# Changing a nanobody against Ala-tRNA(Pro) deacylase

The target is Ala-tRNA(Pro) deacylase from Actinomycetes.

Target sequence: MSTYEQLIGLLDGAGVGYKLIDHAPDGTTETVSALRGHPVAQGAKCIILIVKPNKRTTKYVLAVVPGDCRVDLDAIKQLYGARYVGFADAATAERLARTIPGTVLPFSLDPELDLIADPAVVAQPEIYFNAARLDRSVMMSGADYAAIAKPRIEPITPR

Starting nanobody, numbered sequentially along the chain: DVQLVESGGGLVQPGGSLRLSCAASGFTSSIRLLGWFRQAPGKEREFIGAILISTDSTFYAVSVKGRFTISRDNSKNTLYLQMNSLRPEDTAVYYCAASRGIFPFESNFAYWGQGTLVTVSS

Predicted complex (target, then binder):
């Protein structure tokens, strides 16, 4: 089963209301928000980070923030007590996300990938993200997203 | 330590039914997904279905949807697979598995039982 089929199976099995949106292929936050017809802030932007609590340990974090925000790396560093936080390299990110850039889901597809969402994402009545495809997206409520994905909810955007 | 032990396999005629059980022990609160896989002779291991512990949401492979049902007994830490309308192609070793993730990718399942054989034959 593809990553897309796994996502749809999860949403259908949970019985949540969601909508599928077909659009021209795009994975860029601003452009795809325009194609889907919503403010950029309602996009769920998904970023895979590398976190090094010490010299011998590496952890990976999927950070989910509003589309018009960036991730506060210092907030992540403090949450983990880490020596270093940065962006995961592309090959690692694609492996952990089981999809290509621009289509990373706001769900952890690997139990070793920690999931953290900003409160502003889960508070949205509607959030939008590419459904592991460049040409198809999901719209669902932030509350339903939180109930299914069970992210750690932390303020991880700049104020 | 997490341990998973399947039971209930055996010989059944085509069109028949069987119920498999998976007794779980040593579970941590981090286990989120319980699943069933099967492996027929000479084939790769195949996902059958899974149940998400937090919501009891179930997932099924197309090949078994409508014929097989996954359920849990909350009080006994037991996972069930009810198999109806069995066919010769359902002959396989059936495995119970557990994951700390919520997606049923086989590589996400860290804990496996030893399997129970189901044979569907006249």
């Amino acid at each position: 089963m593809s990553t897309y089929e796994q996502l749809i199976g999860l949403l259908d099995g949970a019985g949540v209301g969601y909508k599928l949106i077909d659009h021209a292929p795009d994975g860029t936050t601003e452009t795809v928000s325009a194609l889907r017809g919503h403010p950029v802030a309602q996009g769920a932007k998904c970023i895979i980070l590398i976190v090094k609590p010490n010299k011998r340990t590496t952890k990976y974090v999927l950070a989910v923030v509003p589309g018009d925000c960036r991730v506060d790396l210092d907030a992540i560093k403090q949450l983990y007590g880490a020596r270093y936080v940065g962006f995961a390299d592309a090959a690692t990110a694609e492996r952990l996300a089981r999809t290509i850039p621009g289509t990373v889901l706001p769900f952890s597809l690997d139990p070793e990938l920690d999931l953290i969402a900003d409160p502003a994402v889960v508070a949205q009545p509607e959030i939008y993200f590419n459904a592991a495809r460049l040409d198809r997206s999901v719209m669902m409520s932030g509350a339903d997203y939180a109930a299914i994905a069970k992210p750690r909810i932390e303020p991880i955007t700049p104020r | 330590d997490v341990q998973l032990v399947e039971s209930g396999g055996g010989l059944v005629q085509p069109g028949g039914s069987l119920r498999l059980s998976c007794a779980a022990s040593g579970f941590t609160s981090s286990i989120r997904l319980l699943g069933w896989f099967r492996q027929a002779p000479g084939k790769e291991r195949e996902f059958i279905g899974a149940i998400l512990i937090s919501t009891d949401s179930t997932f099924y492979a197309v090949s078994v949807k409508g014929r097989f049902t996954i359920s849990r007994d909350n009080s006994k830490n037991t996972l069930y697979l009810q198999m109806n309308s069995l066919r010769p192609e359902d002959t396989a070793v059936y495995y119970c598995a557990a994951s700390r993730g919520i997606f049923p990718f086989e590589s996400n399942f860290a804990y496996w039982g030893q399997g129970t054989l189901v044979t569907v034959s006249s």

The structures and binding effects described here are all computed, not measured.

## G101L

G101, in the binder's CDR3 loop, only grazes target P111. Is G101L harmful or helpful?

Helpful, the prediction says. L101 rests against target D110 and P111, probably filling space that glycine leaves empty. Elsewhere, binder R32 gains hydrogen bonds to the backbone of target I148 and A149 and packs against K150, while binder S57 loses target G13 and binder R100 loses its salt bridge to target E112. This variant becomes the parent for the next changes.

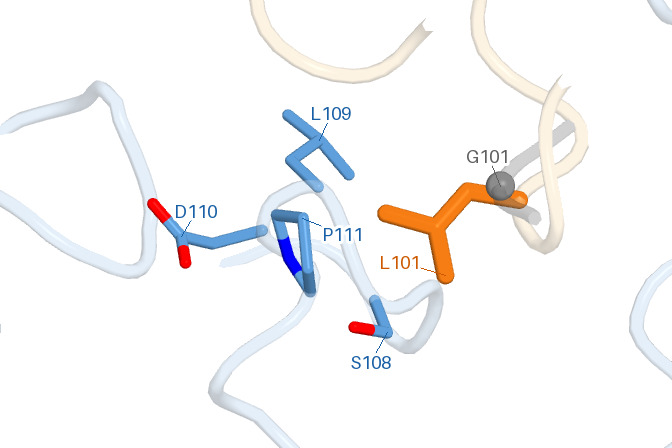
G101L beside target S108, L109, D110 and P111, with the old side chain gray, the new one orange and target residues blue. Each close-up shows one of several predicted models, with close polar atoms joined by dashes; the discussion ignores those that don't recur across predictions.

## S57A+P104A

In the parent, S57 of CDR2 lies against target A14, and P104 of CDR3 against target Q6. Does S57A+P104A leave binding unchanged?

No, predicted binding goes up. A57 sits on target G13, and the backbone of A104 hydrogen-bonds to target Q6, although binder F59 loses touch with target L10. Replacing proline frees a backbone NH and relaxes the loop, which may permit the new bond, but either change could account for the gain. Both are kept.

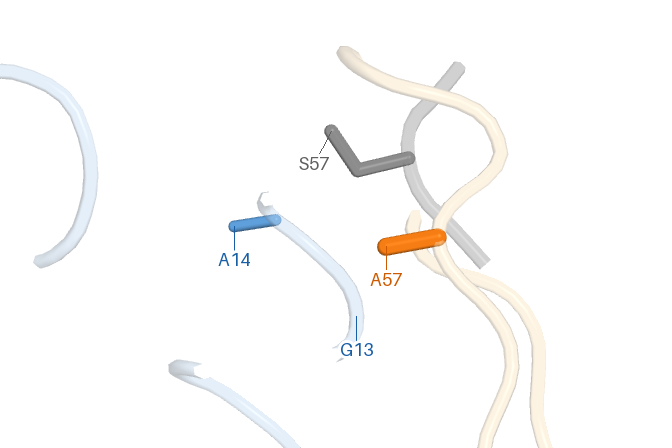
S57A beside target G13 and A14.

## A57S+I102F

Binder A57 touches target G13, while I102 of CDR3 nestles among target L10, F107 and I148. Does A57S+I102F loosen the binder's hold on the target?

Yes, the predicted hold is much weaker, and no reliable bound arrangement emerges. A disturbed fit in the hydrophobic patch around position 102 is plausible, but this pair cannot separate that from the return to serine. The parent stays.

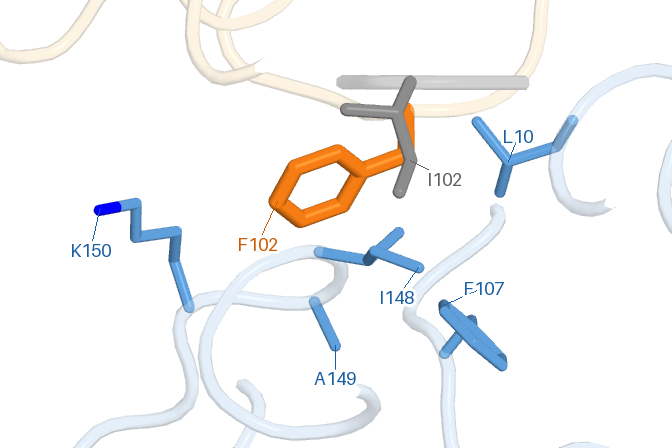
I102F with target L10, F107, I148, A149 and K150.

## I102F

Here A57 remains, and only binder I102, which contacts target L10, F107 and I148, is replaced. Does I102F leave affinity intact?

No, predicted affinity drops steeply, and the binder again cannot be placed with confidence. I102F is therefore enough to do the damage in this parent. Phenylalanine suits nonpolar partners chemically, so the trouble may lie in how the surrounding loop presents the larger ring. The change is dropped.

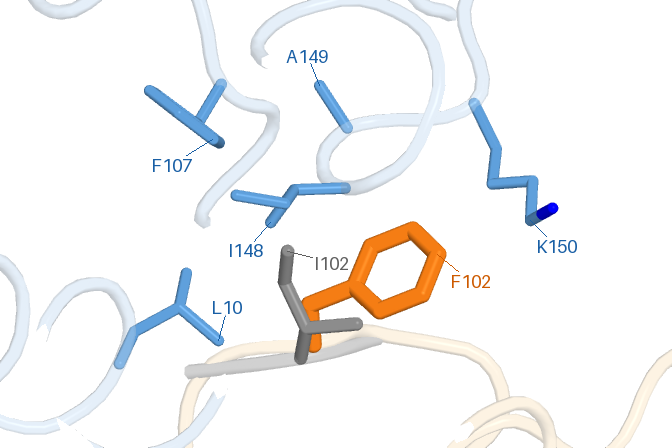
I102F among target L10, F107, I148, A149 and K150.

## I102Y+A104T

Binder I102 meets target L10, F107 and I148, and the backbone of A104 bonds to target Q6. Is it true that I102Y+A104T would impair recognition of the target?

True, recognition is predicted to suffer badly. With no dependable model of the complex, contacts cannot say why. Tyrosine brings a bulky, hydroxyl-bearing ring and threonine branches next to the backbone, so either might unsettle CDR3. Neither is kept.

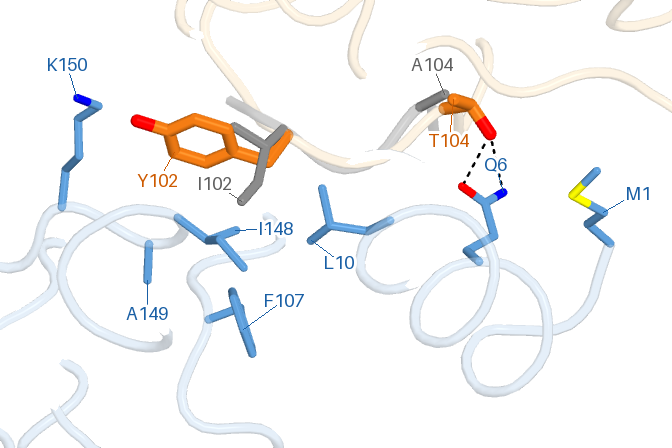
I102Y+A104T with target M1, Q6, L10, F107, I148, A149 and K150.

## I102Y

This variant leaves A104 alone and changes only the isoleucine facing target L10, F107 and I148. Is I102Y harmful or helpful?

Very harmful, by the prediction, which finds no convincing way to seat the binder. Both aromatic replacements thus fare poorly in this parent, suggesting a problem of shape, perhaps compounded here by burial of a hydroxyl. The parent retains I102.

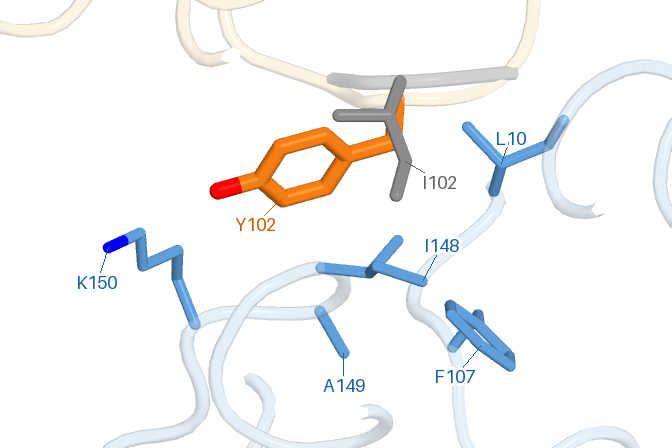
I102Y with target L10, F107, I148, A149 and K150.

## A104E

Binder A104 engages target Q6 through its backbone. Does A104E leave binding unchanged?

No, computed binding goes down sharply. E104 keeps the backbone bond and even adds packing against target M1 and Q6, so the contacts alone do not explain the loss. One possibility is that the carboxylate gives up water without gaining a salt bridge in return. The change is discarded.

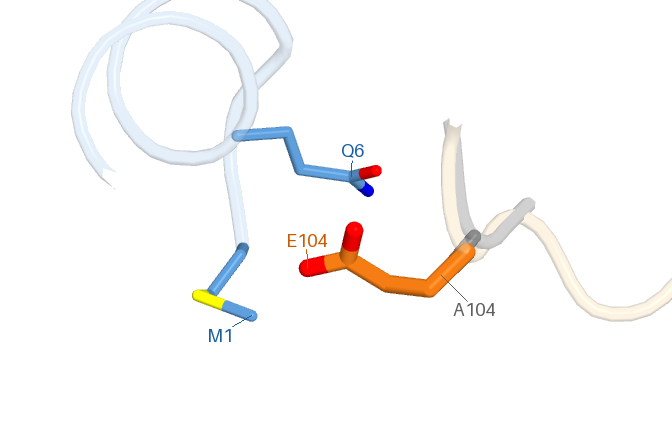
A104E beside target M1 and Q6.

## A104Q+S107Y+N108L

These CDR3 positions all make hydrogen bonds: the A104 backbone to target Q6, S107 to target R98, and N108 to the backbone of target L109. Does A104Q+S107Y+N108L reduce how well the binder holds on?

Yes, the expected hold is greatly reduced, and the bound position becomes uncertain. Leucine's side chain cannot hydrogen-bond, and tyrosine carries its hydroxyl much farther out than serine, so lost polar links may contribute. No single change can be blamed, and the parent stands.

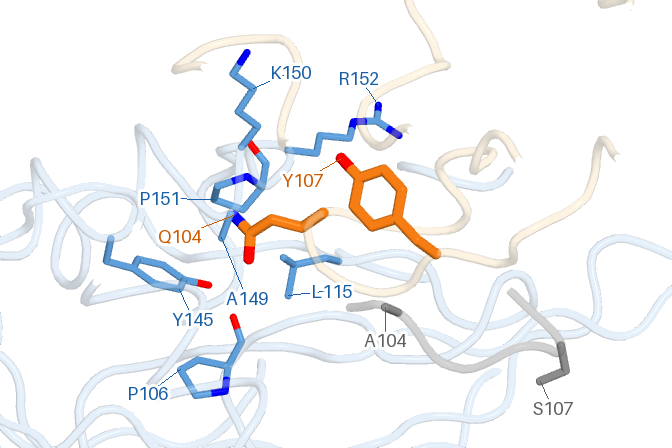
A104Q+S107Y, with the variant laid onto the parent's pose and target P106, L115, Y145, A149, K150, P151 and R152 drawn.

## I53V+I102F+A104F

Binder I53, in CDR2, has no lasting contact with the target. I102 touches target L10, F107 and I148, and the A104 backbone bonds to target Q6. Is it true that I53V+I102F+A104F would impair recognition?

Not true; predicted recognition improves greatly. F102 keeps the isoleucine's partners and adds target A14. F104 retains the backbone bond and covers target M1, Q6 and L10. V53 still makes no steady contact, but its neighbors L52 and T55 now lean on target A14, and T55 bonds to the backbone of target G13. Binder N108 loses its bond to target L109.

Since I102F alone is damaging, its effect evidently depends on one or both accompanying changes. The rings at 102 and 104 share target L10 and may settle the loop together, though V53 could also help by shifting CDR2. All three changes enter the parent.

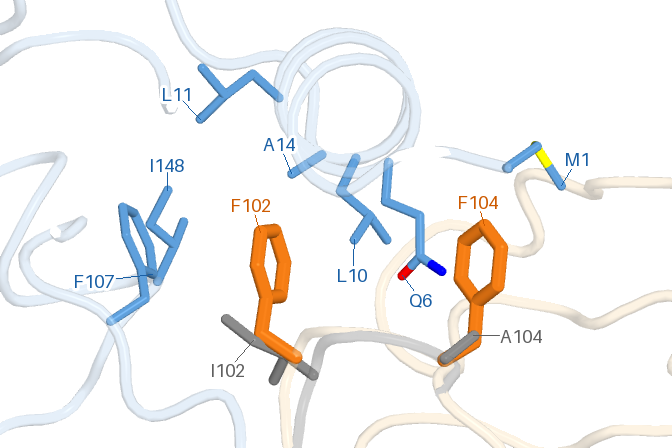
I102F+A104F with target M1, Q6, L10, L11, A14, F107 and I148.

## L101K

Binder L101 lies against target D110 and P111. Does L101K leave affinity intact?

Predicted affinity actually increases. K101 trades that packing for a hydrogen bond to target S108. A long side chain with a polar tip probably suits this target loop better, and nearby acidic residues may welcome the positive charge, although no salt bridge appears. K101 is carried forward.

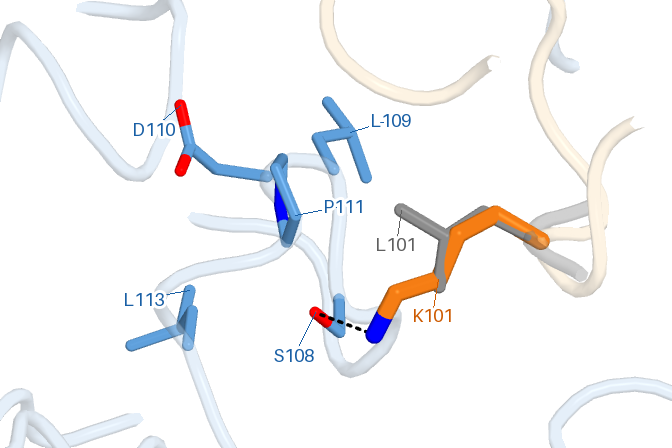
L101K beside target S108, L109, D110, P111 and L113.

## L52I+T55S+N108H

Binder L52 and T55 rest on target A14, with T55 also bonding to the G13 backbone. Binder N108 only skims target L109, D110 and P111. Is L52I+T55S+N108H harmful or helpful?

Strongly harmful, it appears from the prediction, which yields no trustworthy complex. Altered branching at 52 or a missing methyl at 55 could spoil the fit against target A14, but the histidine ring might equally be responsible. The parent is unchanged.

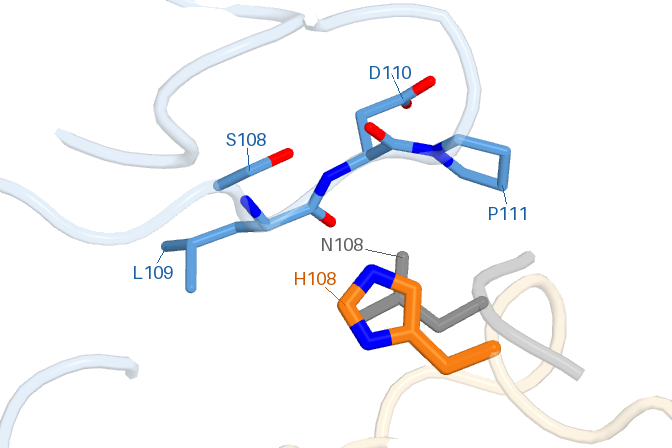
N108H beside target S108, L109, D110 and P111.

## F103S

Binder F103, in CDR3, is surrounded by target Q6, L7, L10, L105, F107 and L109. Does F103S leave binding unchanged?

No, modelled binding falls a long way, with no clear placement on the target. The ring spans a largely hydrophobic site between a target helix and loop, which a small, polar serine would probably leave unfilled. F103 stays.

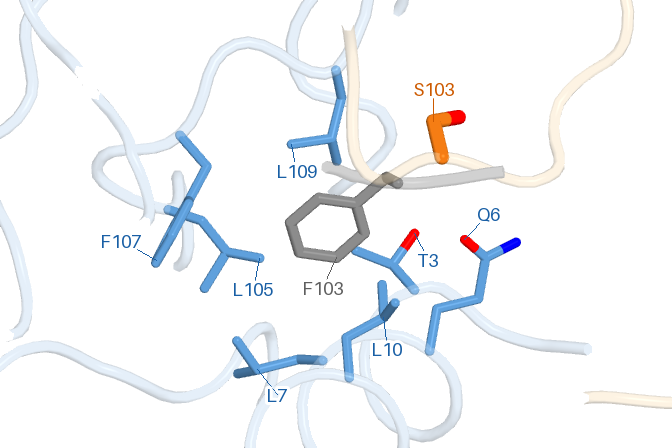
F103S laid onto the parent's pose, with target T3, Q6, L7, L10, L105, F107 and L109.

## F102I

Binder F102 contacts target L10, A14, F107 and I148. Does restoring the original residue with F102I weaken the hold?

Yes, the predicted hold is reduced. I102 still reaches target L10, F107 and I148 but misses A14, which may explain the decline. This variant isolates the ring's benefit: with V53, K101 and F104 present, the earlier preference for isoleucine is reversed. The parent keeps F102.

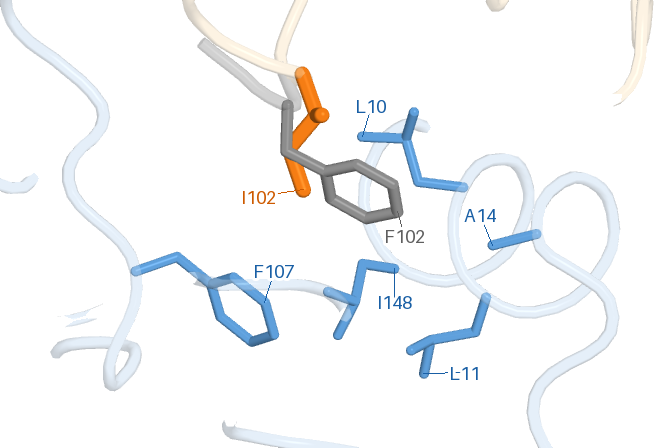
F102I with target L10, L11, A14, F107 and I148.

## L52H+F104T

Binder L52 touches target A14, while F104 covers target M1, Q6 and L10 and bonds to Q6 through its backbone. Does affinity survive L52H+F104T intact?

No, computed affinity drops heavily, and the complex has no well-defined geometry. Both changes put more polar groups where hydrophobic side chains were packed, and threonine is also much smaller than phenylalanine. Either could cause the loss, and neither is adopted.

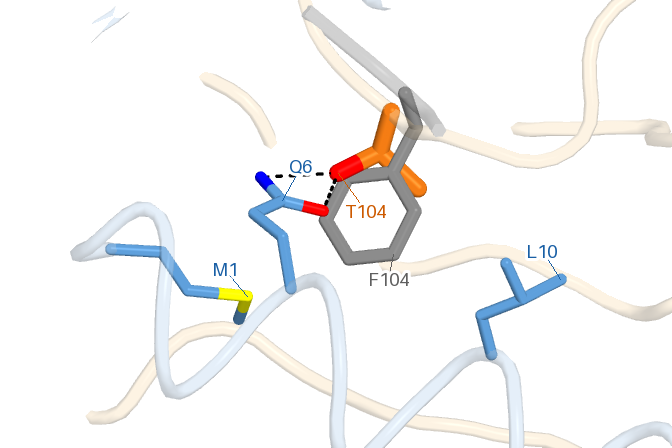
F104T beside target M1, Q6 and L10.

## R32H

Binder R32, in CDR1, hydrogen-bonds to the backbone of target I148 and lies along K150. Is it true that R32H would impair recognition?

True, and the predicted impairment is large. H32 still touches target K150 but loses the hydrogen bond, probably because it lacks arginine's reach. Binder L52, T55 and F102 all lose target A14, while F102 picks up target K150. This suggests that arginine helps position the other loops too. R32 is retained.

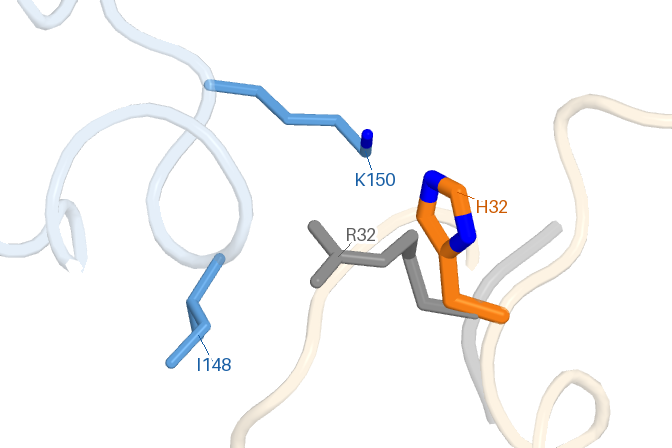
R32H beside target I148 and K150.

## F103M

The parent's F103 ring sits among target Q6, L7, L10, L105, F107 and L109. Is F103M harmful or helpful?

Very harmful, according to the prediction, and no credible binding mode remains. Methionine is hydrophobic, yet like serine it cannot stand in for phenylalanine. The site therefore seems to need the ring's breadth and rigidity as well as its nonpolar surface. The parent keeps F103.

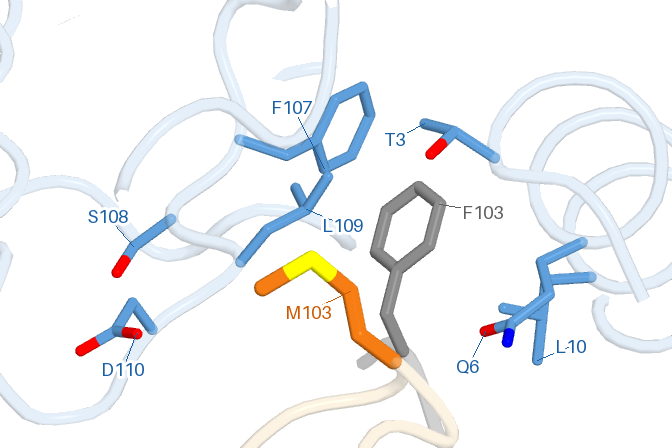
F103M laid onto the parent's pose, with target T3, Q6, L10, F107, S108, L109 and D110.

## N108Y

Binder N108 makes only glancing contact with target L109, D110 and P111. Does N108Y leave binding unchanged?

No, predicted binding goes down markedly, and the binder's placement is unresolved. Such light contacts do not explain so large an effect. Tyrosine may crowd the target loop, or asparagine may help maintain the shape of CDR3. The change is not kept.

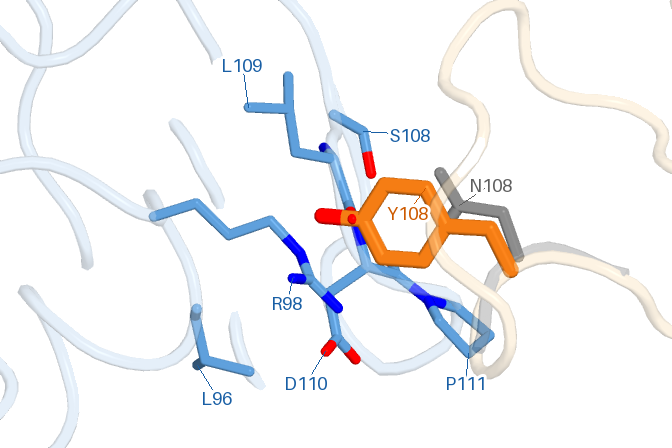
N108Y laid onto the parent's pose, with target L96, R98, S108, L109, D110 and P111.

## I53V+S57A+G101K+I102F+P104F

The best design overall is the parent produced by L101K, which differs from the start by these changes. It is predicted to bind far better than the starting nanobody, with a confidently modelled interface.

Final sequence: DVQLVESGGGLVQPGGSLRLSCAASGFTSSIRLLGWFRQAPGKEREFIGAILVSTDATFYAVSVKGRFTISRDNSKNTLYLQMNSLRPEDTAVYYCAASRKFFFFESNFAYWGQGTLVTVSS

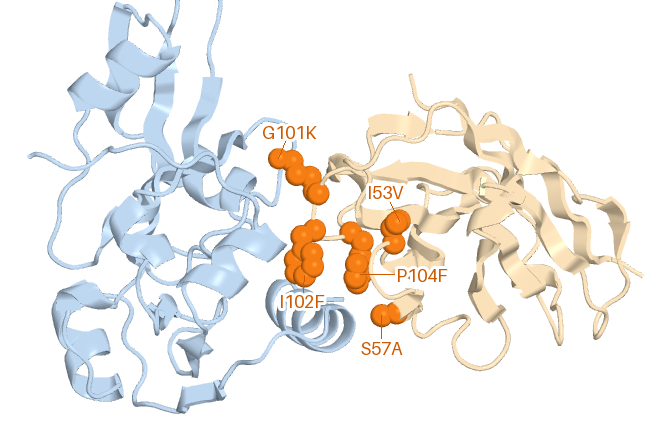
The whole final complex, with the target pale blue, the binder pale orange and side chains that differ from the start as orange spheres.

Against this target, the predictions favor an aromatic stretch of CDR3 laid over the target's N-terminal helix and the loop containing F107 and L109. Binder F103 lies between them and tolerates neither serine nor methionine. F102 and F104 share target L10, but phenylalanine at 102 is favored only in variants that also carry V53 and F104. Binder F105, never varied, contacts target T3, Q6, R98 and L109.

Around this core, the predictions favor long, basic side chains that make hydrogen bonds: R32 to the backbone of target I148, and K101 to target S108. Binder S107 also bonds to target R98. In CDR2, L52, T55, A57 and F59 line the target helix from G9 to A14, though their individual contributions are not isolated.

The predictions argue against removing the ring at binder position 103, putting histidine at 32, glutamate at 104 or tyrosine at 108, and introducing an aromatic residue at 102 without supporting changes.